The surface this nanobody covers is a stretch of β-strands and adjoining loops, mixing aromatic, polar and acidic side chains, on a lipocalin-like domain-containing protein from Gemmatimonadota. Every structure and binding effect described here is computed, not measured.

Target sequence: MRRLAMFALVSTLAACSMDSTGPNGSVAGTYTLQRINGQTLPYTFSSGLRLTSDELTLMSDGTYQDVSRYSDGTSFVDDGDYSEYNGAITFYSSTGETIQGSVSGNVLTQVLNNYTQVFQRN

Starting nanobody: DVQLQESGGGLVQAGGSLRLSCAASGSTSSIYKMGWWRQAPGKEREFVARIGIGGDTLLADSVKGRFTISIDSAENTLALQMNRLKPEDTAVYYCFAKSRDLYWGQGTQVTVSS

Backbone model:
């Protein structure tokens, strides 16, 4: 669910801080995937597909982009919106599912199904 | 470009089953997840299920235990097996596919009568 910025009819910049932690300066940035279930990259899935890098970018406008790259030269992009409150972070993928995670200092953790992914802020 | 074609919708009594299919054609080699949304009259579109590269699946809580998602990799065909259908499952079901871009089909109507 996305709200239009029209709510910010309050004539000050302070109105922008109420509906998303969206000018998310404290968590915005680029995070590089370090570990999946405790194992470093490259990570080989049971299919033989080998993940070589994953960069998660959190934009200050409350959107994200996650770029994964594989050893066969393919890359994939997931995108969407995120919200953060007191270190709890939820990703709303453009395909409609949600991904739960946390951020503490420079470490961001996502949990999806049986995978725990640990990212480090650049 | 990716083209998606759904089939298998229809009218079914509560407690019954339906199997939806979605055939993908075009530039399919970069698709890394496929799934289903649904939209009931007067409601917002709702995530139902998706399957990702490597075969991992995720289902919405409202359908867990009743629906199963699968892919026939030989045919690039996505399937949604819907069991123990309830009237609240009545909706238009849309197949989606994600690569760099997001694609969806025209939808197929599922109507569950009580």
């Amino acid at each position: 669910m996305r709200r239009l910025a029209m709510f910010a009819l309050v004539s000050t910049l302070a109105a922008c801080s109420m509906d998303s932690t969206g000018p998310n300066g404290s968590v915005a940035g680029t995070y590089t995937l370090q570990r999946i279930n405790g194992q470093t990259l490259p990570y080989t899935f049971s299919s033989g597909l080998r993940l070589t890098s994953d960069e998660l970018t959190l934009m200050s406008d409350g959107t994200y982009q996650d770029v994964s790259r594989y050893s066969d030269g393919t890359s994939f992009v997931d995108d969407g919106d995120y919200s953060e409150y007191n270190g709890a972070i939820t990703f709303y993928s453009s395909t409609g599912e949600t991904i739960q995670g946390s951020v503490s200092g420079n470490v961001l953790t996502q949990v999806l199904n049986n995978y725990t992914q640990v990212f480090q802020r650049n | 470009d990716v083209q998606l074609q759904e089939s298998g919708g229809g009218l079914v009594q509560a407690g019954g089953s339906l199997r939806l299919s979605c055939a993908a054609s075009g530039s399919t080699s970069s698709i890394y997840k496929m799934g289903w949304w649904r939209q009931a009259p007067g409601k917002e579109r709702e995530f139902v299920a998706r399957i990702g590269i490597g075969g991992d699946t995720l289902l919405a809580d409202s359908v867990k235990g009743r629906f199963t998602i699968s892919i026939d990799s030989a045919e690039n065909t996505l399937a949604l097996q819907m069991n123990r259908l309830k009237p609240e499952d009545t909706a238009v079901y849309y197949c989606f596919a994600k690569s760099r871009d997001l694609y969806w089909g025209q939808g197929t109507q599922v109507t569950v009568s009580s």

Numbering is sequential along each chain and follows no antibody scheme. Each round makes one or more swaps in the baseline, the best nanobody so far, whose three binding loops are CDR1, CDR2 and CDR3.

What does G to I at position 52 do, in a part of CDR2 with no lasting target contact? It is predicted to stabilize the complex and becomes the baseline. The isoleucine makes no lasting contact either, but binder D56 gains a hydrogen bond to target N113. Replacing flexible glycine may steady the loop.

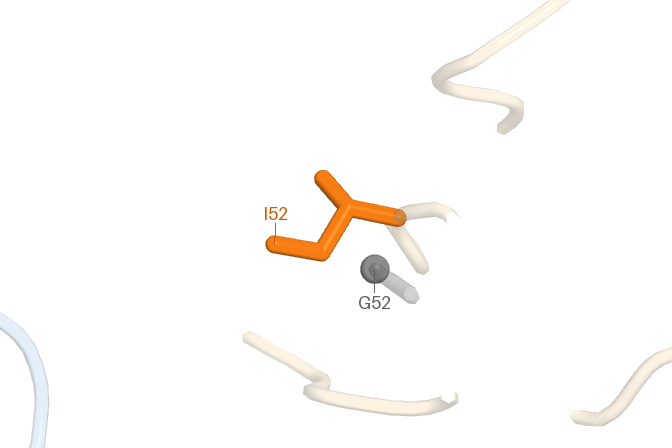
G to I at position 52, with the old residue gray and the new orange; target residues, blue in close-ups, are too distant to appear. Each close-up shows one of several predicted models, with close polar atoms joined by dashes; only those that persist from model to model count as bonds in the text.

What about reversing that swap, I to G at position 52, alongside G to V at position 55, another CDR2 residue without steady contacts? The pair comes out behind in the prediction and is dropped. Neither new residue engages the target, and binder D56 moves its hydrogen bond from target N113 to Y115. Giving up the isoleucine could account for the setback.

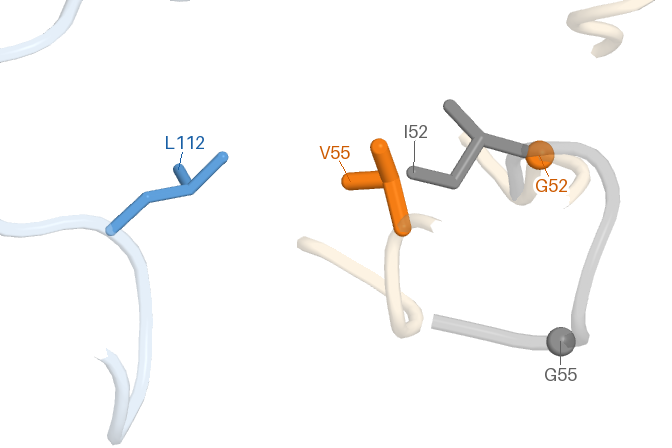
I to G at position 52 and G to V at position 55, overlaid near target L112.

Binder F96 in CDR3 rests against target T95, so how does F to I at position 96 fare? It is expected to hurt, and phenylalanine stays. Isoleucine still touches that threonine, while binder D56 trades its bond to target N113 for one to the N114 backbone. The flat ring may simply fit better.

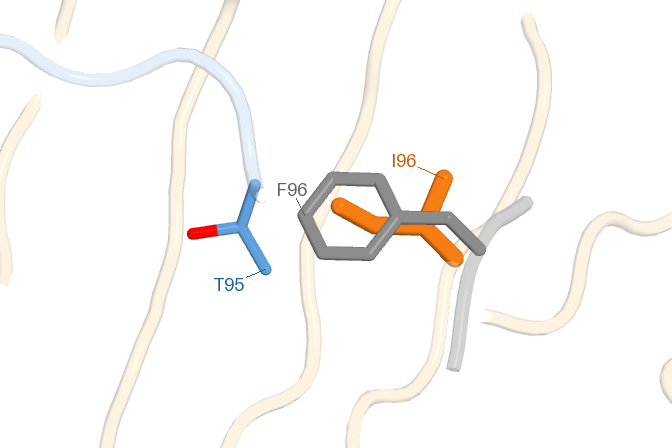
F to I at position 96, beside target T95.

What follows from K to R at position 33 with L to M at position 58? The CDR1 lysine forms salt bridges with target D78 and E97 and hydrogen bonds to S93 and T95; the CDR2 leucine touches target E97. The pair is predicted to destabilize the complex greatly and is discarded. No reliable pose emerges. Arginine keeps the charge but may fit poorly, though methionine could share the blame.

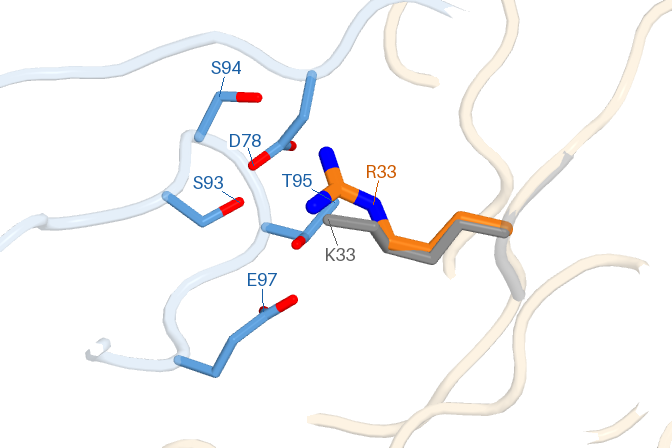
K to R at position 33, laid onto the earlier pose among target D78, S93, T95 and E97.

In CDR2, binder D56 hydrogen bonds to target N113, while L102 of CDR3 grazes target S94 and T95. How do D to E at position 56 and L to N at position 102 compare? They come out behind in the prediction and are not kept. Glutamate lies against target L112 and Y115, and asparagine finds no steady partner. The binder shifts and its K33 loses a bond to target S93, a possible cause.

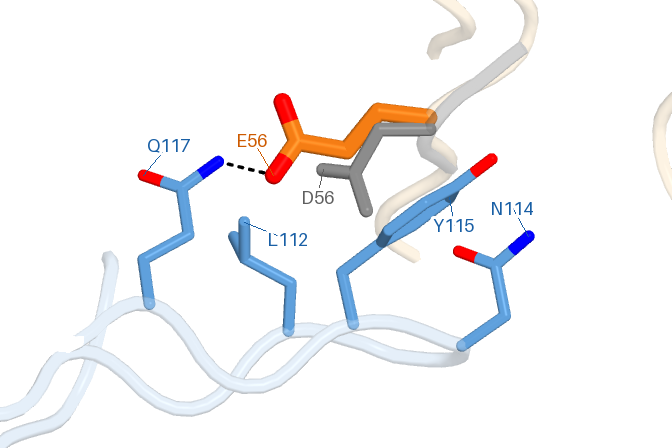
D to E at position 56, overlaid near target L112, N114, Y115 and Q117.

What happens with K to N at position 33 and G to L at position 54? The lysine bridges target D78 and E97, and the CDR2 glycine's backbone bonds to target S47. The swaps are expected to hurt badly, so the baseline stands. The binder cannot be placed with confidence; lost charge, lost backbone freedom or both may be responsible.

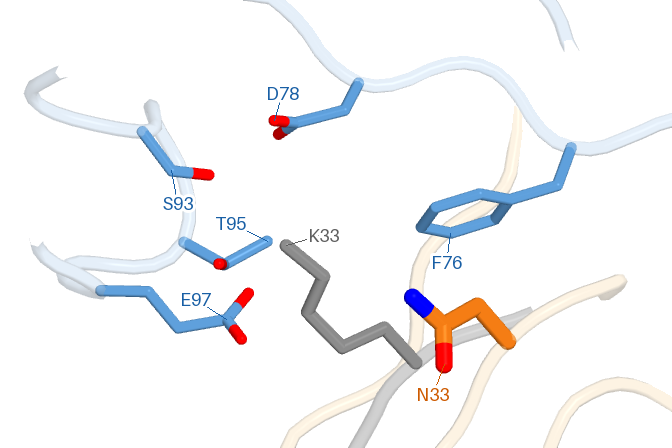
K to N at position 33, with target F76, D78, S93, T95 and E97.

Binder Y32 in CDR1 leans on target F76 and bonds to the V77 backbone. What if Y to R at position 32 accompanies F to V at position 96, replacing the ring against target T95? This variant falls far behind in the prediction and is dropped. In a shifted pose, arginine reaches target Y70, F76 and T74, but valine loses target T95. The missing packing and backbone bond may both matter.

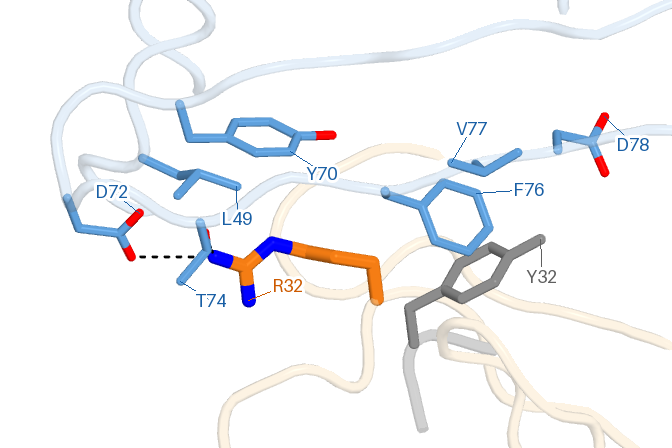
Y to R at position 32, near target Y70, T74, F76 and V77.

How do K to H at position 33 and G to Q at position 54 fare, again replacing the partners of target D78, E97 and S47? They are predicted to destabilize the complex severely and are rejected. There is no trustworthy pose, but histidine, shorter and mostly neutral, is probably a poor substitute between acids. Glutamine's effect cannot be separated.

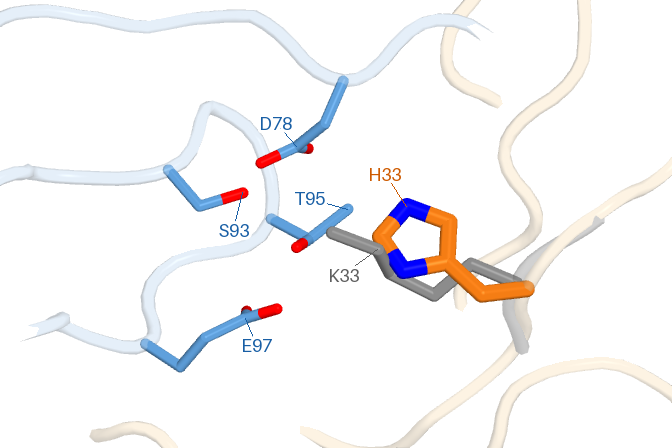
K to H at position 33, laid onto the earlier pose among target D78, S93, T95 and E97.

What comes of L to I at position 58, against target E97, with R to S at position 100, a CDR3 site lacking steady contacts? The pair is expected to help and is carried forward. Isoleucine keeps the contact, and serine makes none. Binder Y32, R50 and I53 gain packing against target D78, E97 and Y70, respectively, which may outweigh a lost bond between binder D56 and target N113.

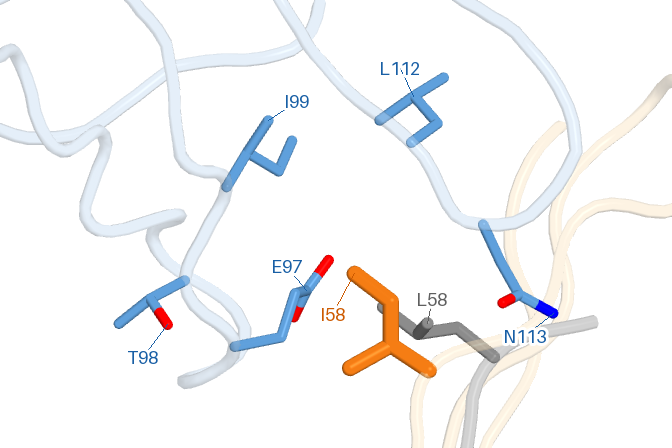
L to I at position 58, near target E97, I99, L112 and N113.

Binder K98 in CDR3 lies against target T95. What is the effect of K to P at position 98? It comes out far behind in the prediction, and lysine stays. No dependable pose is found. Proline restricts the backbone and removes its amide hydrogen, so it may distort the loop as well as erase a charge.

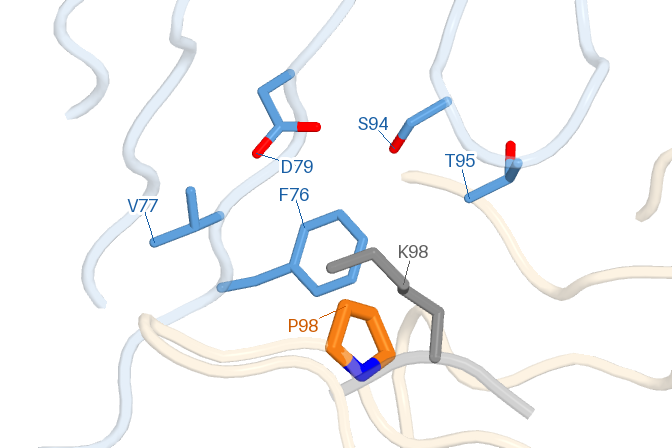
K to P at position 98, near target F76, V77, D79 and T95.

Binder Y32 now touches target F76, V77 and D78, hydrogen bonding to the latter two. What does Y to E at position 32 do? It is expected to hurt and is set aside. Glutamate retains only the contact with target F76, and its charge is probably unwelcome near target D78.

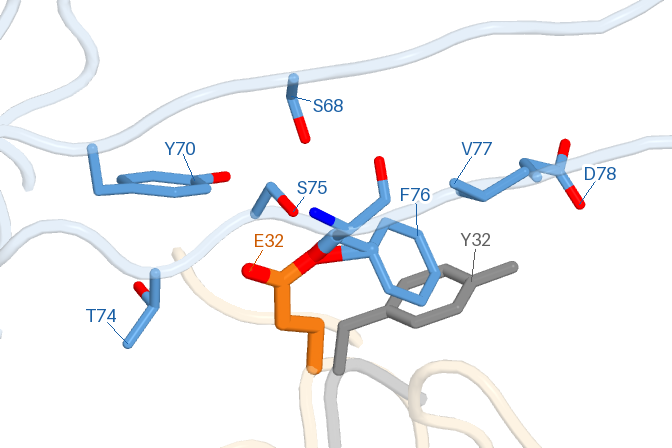
Y to E at position 32, near target Y70, F76, V77 and D78.

How about D to Q at position 56 with F to L at position 96? The aspartate nestles along target L112 to Y115, bonding to the backbone, and the ring meets target T95. The pair is predicted to destabilize the complex greatly and is dropped. Glutamine reaches target F45, Y115 and Q117, but the backbone bonds vanish and leucine loses target T95. Either loss could be costly.

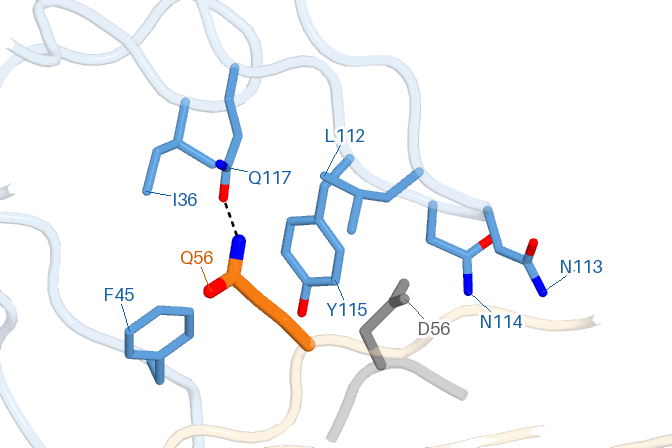
D to Q at position 56, near target F45, N113, N114, Y115 and Q117.

What results from Y to L at position 32 and G to I at position 55? The tyrosine contacts target F76, V77 and D78, while the glycine only brushes target N114. Together they come out ahead in the prediction and enter the baseline. The pose shifts, placing leucine against target Y70 and F76 and isoleucine against target F45, L49 and Y70. Covering this hydrophobic patch probably offsets the contacts lost by the tyrosine and binder I53, though neither swap is tested alone.

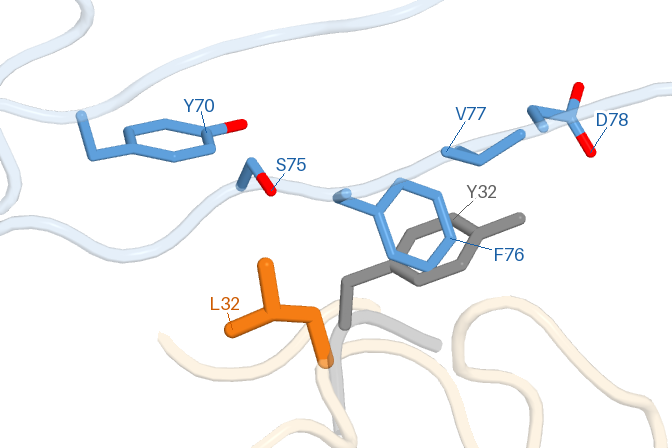
Y to L at position 32, near target Y70, F76, V77 and D78.

Binder K33 still bridges target D78 and E97, and binder K98 now pairs with target D79 and contacts F76, V77 and T95. What do K to F at position 33 and K to G at position 98 bring? They are expected to hurt severely, so both lysines remain. The pose becomes uncertain, plausibly because neither replacement can pair with the acids.

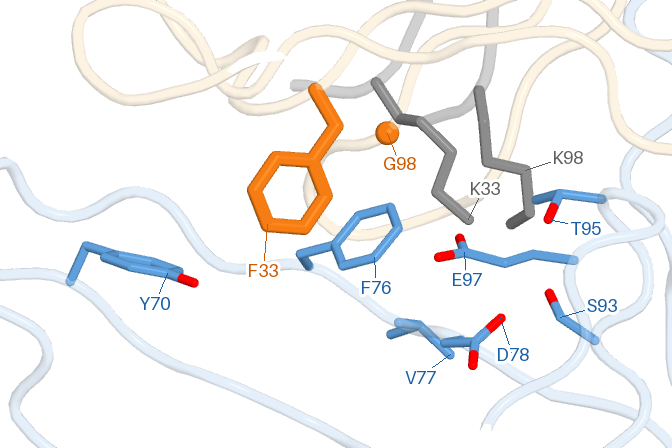
K to F at position 33 and K to G at position 98, near target F76, D78, T95 and E97.

Where does D to V at position 101 lead, at a CDR3 site with no steady target partner? It comes out about level in the prediction, and the baseline is unchanged. Valine finds no partner either, suggesting this side chain contributes little.

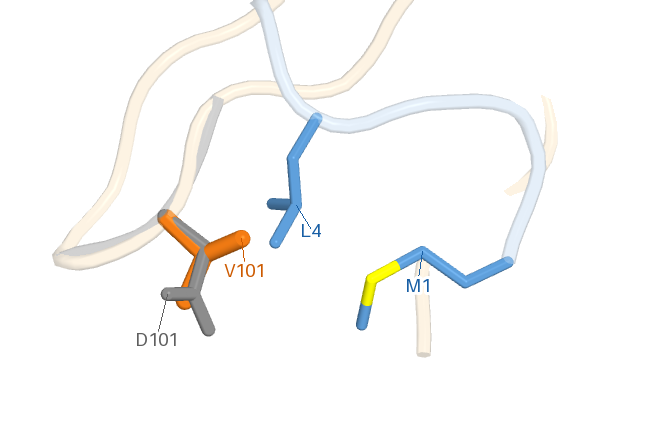
D to V at position 101, overlaid near target M1 and L4.

Binder T57 in CDR2 bonds to target N113 through its backbone, so what does T to G at position 57 change? It is predicted to destabilize the complex, and threonine stays. That bond survives, but neighboring binder D56 loses its contacts with target N113 and Y115. Glycine may loosen the loop.

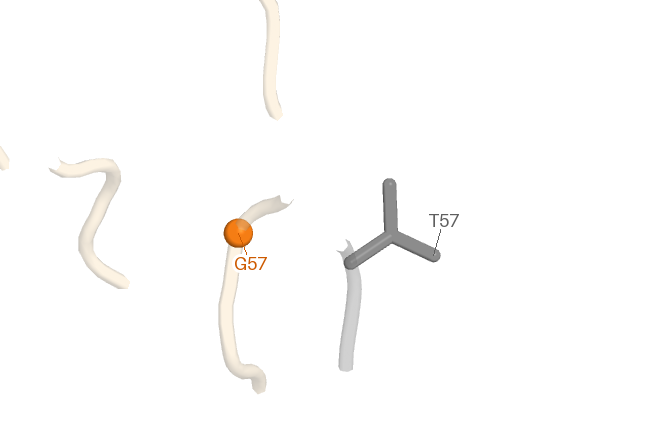
T to G at position 57, with no target residue near enough to draw.

What of L to R at position 102, where leucine skims target S94 and T95? It is expected to hurt and is not adopted. Arginine touches target S94 and bonds to its backbone, but binder K98 loses its salt bridge to target D79, perhaps the more valuable interaction.

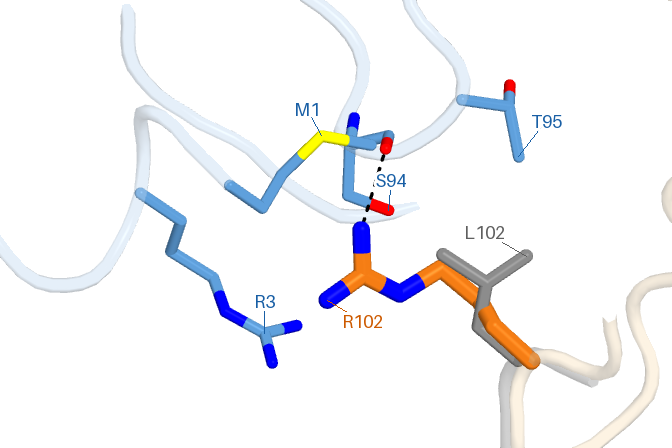
L to R at position 102, near target M1, R3, S94 and T95.

And how does L to F at position 102 fare, replacing the same lightly touching leucine? It comes out behind in the prediction, so leucine remains. The ring settles against target S94 and T95, while binder L32 and K98 lose packing against target Y70 and F76, respectively. Extra bulk here may disturb the fit elsewhere.

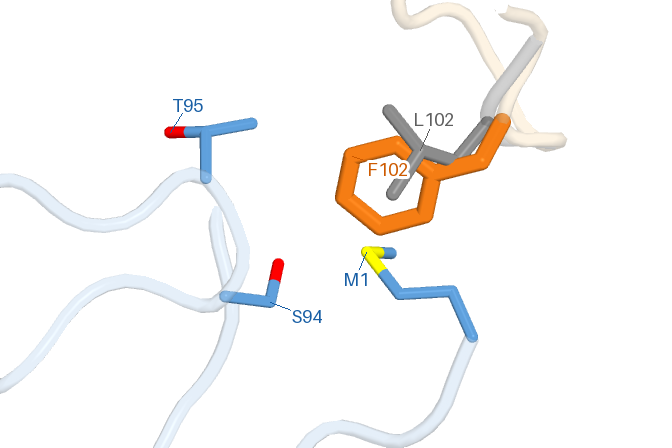
L to F at position 102, overlaid near target M1, S94 and T95.

What happens when S to M at position 29, a CDR1 site without steady contacts, joins I to L at position 58, against target E97 and L112? The pair is predicted to stabilize the complex and is kept. Leucine has the same partners, methionine has none, and binder R50 loses packing against target E97. The contacts do not explain the gain.

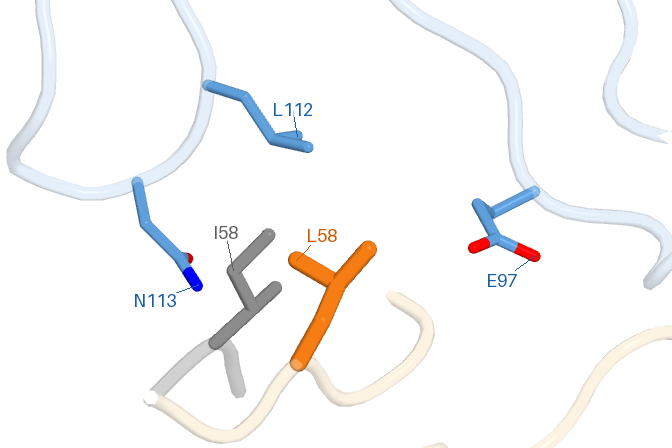
I to L at position 58, near target E97, L112 and N113.

This design is the overall best, far ahead of the start in the prediction and with a confidently modelled interface. It carries M29, L32, I52, I55 and S100, with position 58 back at leucine.

Final nanobody: DVQLQESGGGLVQAGGSLRLSCAASGSTMSILKMGWWRQAPGKEREFVARIIIGIDTLLADSVKGRFTISIDSAENTLALQMNRLKPEDTAVYYCFAKSSDLYWGQGTQVTVSS

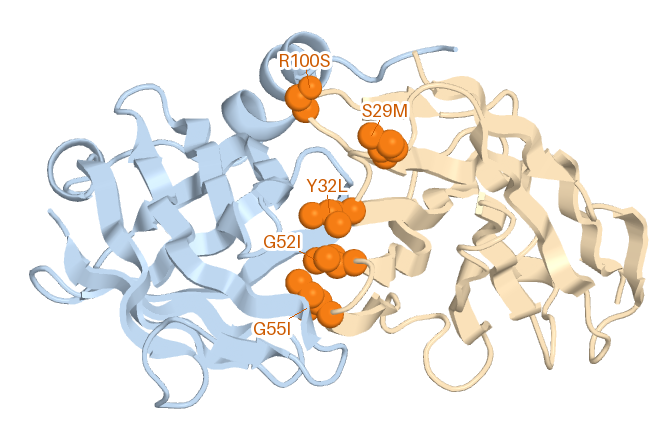
The final complex, with the target pale blue, the binder pale orange and side chains that differ from the start as orange spheres.

Against this target, the predictions favor positive charges facing the acids: binder K33 between target D78 and E97, binder R50 at target E97, and binder K98 at target D79. They favor hydrophobic side chains alongside, with binder L32 on target F76 and binder I55 on target F45, L49, Y70 and Y115. Binder F96, W37 and F47 supply aromatic packing along target T95 to E97, although the latter two, in the framework, are never varied. In CDR2, isoleucine suits position 52, binder G54 bonds to target S47, and binder D56 and T57 bond to target N113. Both leucine and isoleucine at position 58 appear in favored designs.

The predictions argue against a smaller aliphatic residue at binder position 96, proline at 98, glutamate at 32, glycine at 57 and bulkier residues at 102. Every variant lacking binder K33 falls far behind, though each carries a second swap. New contacts are best weighed against those they displace.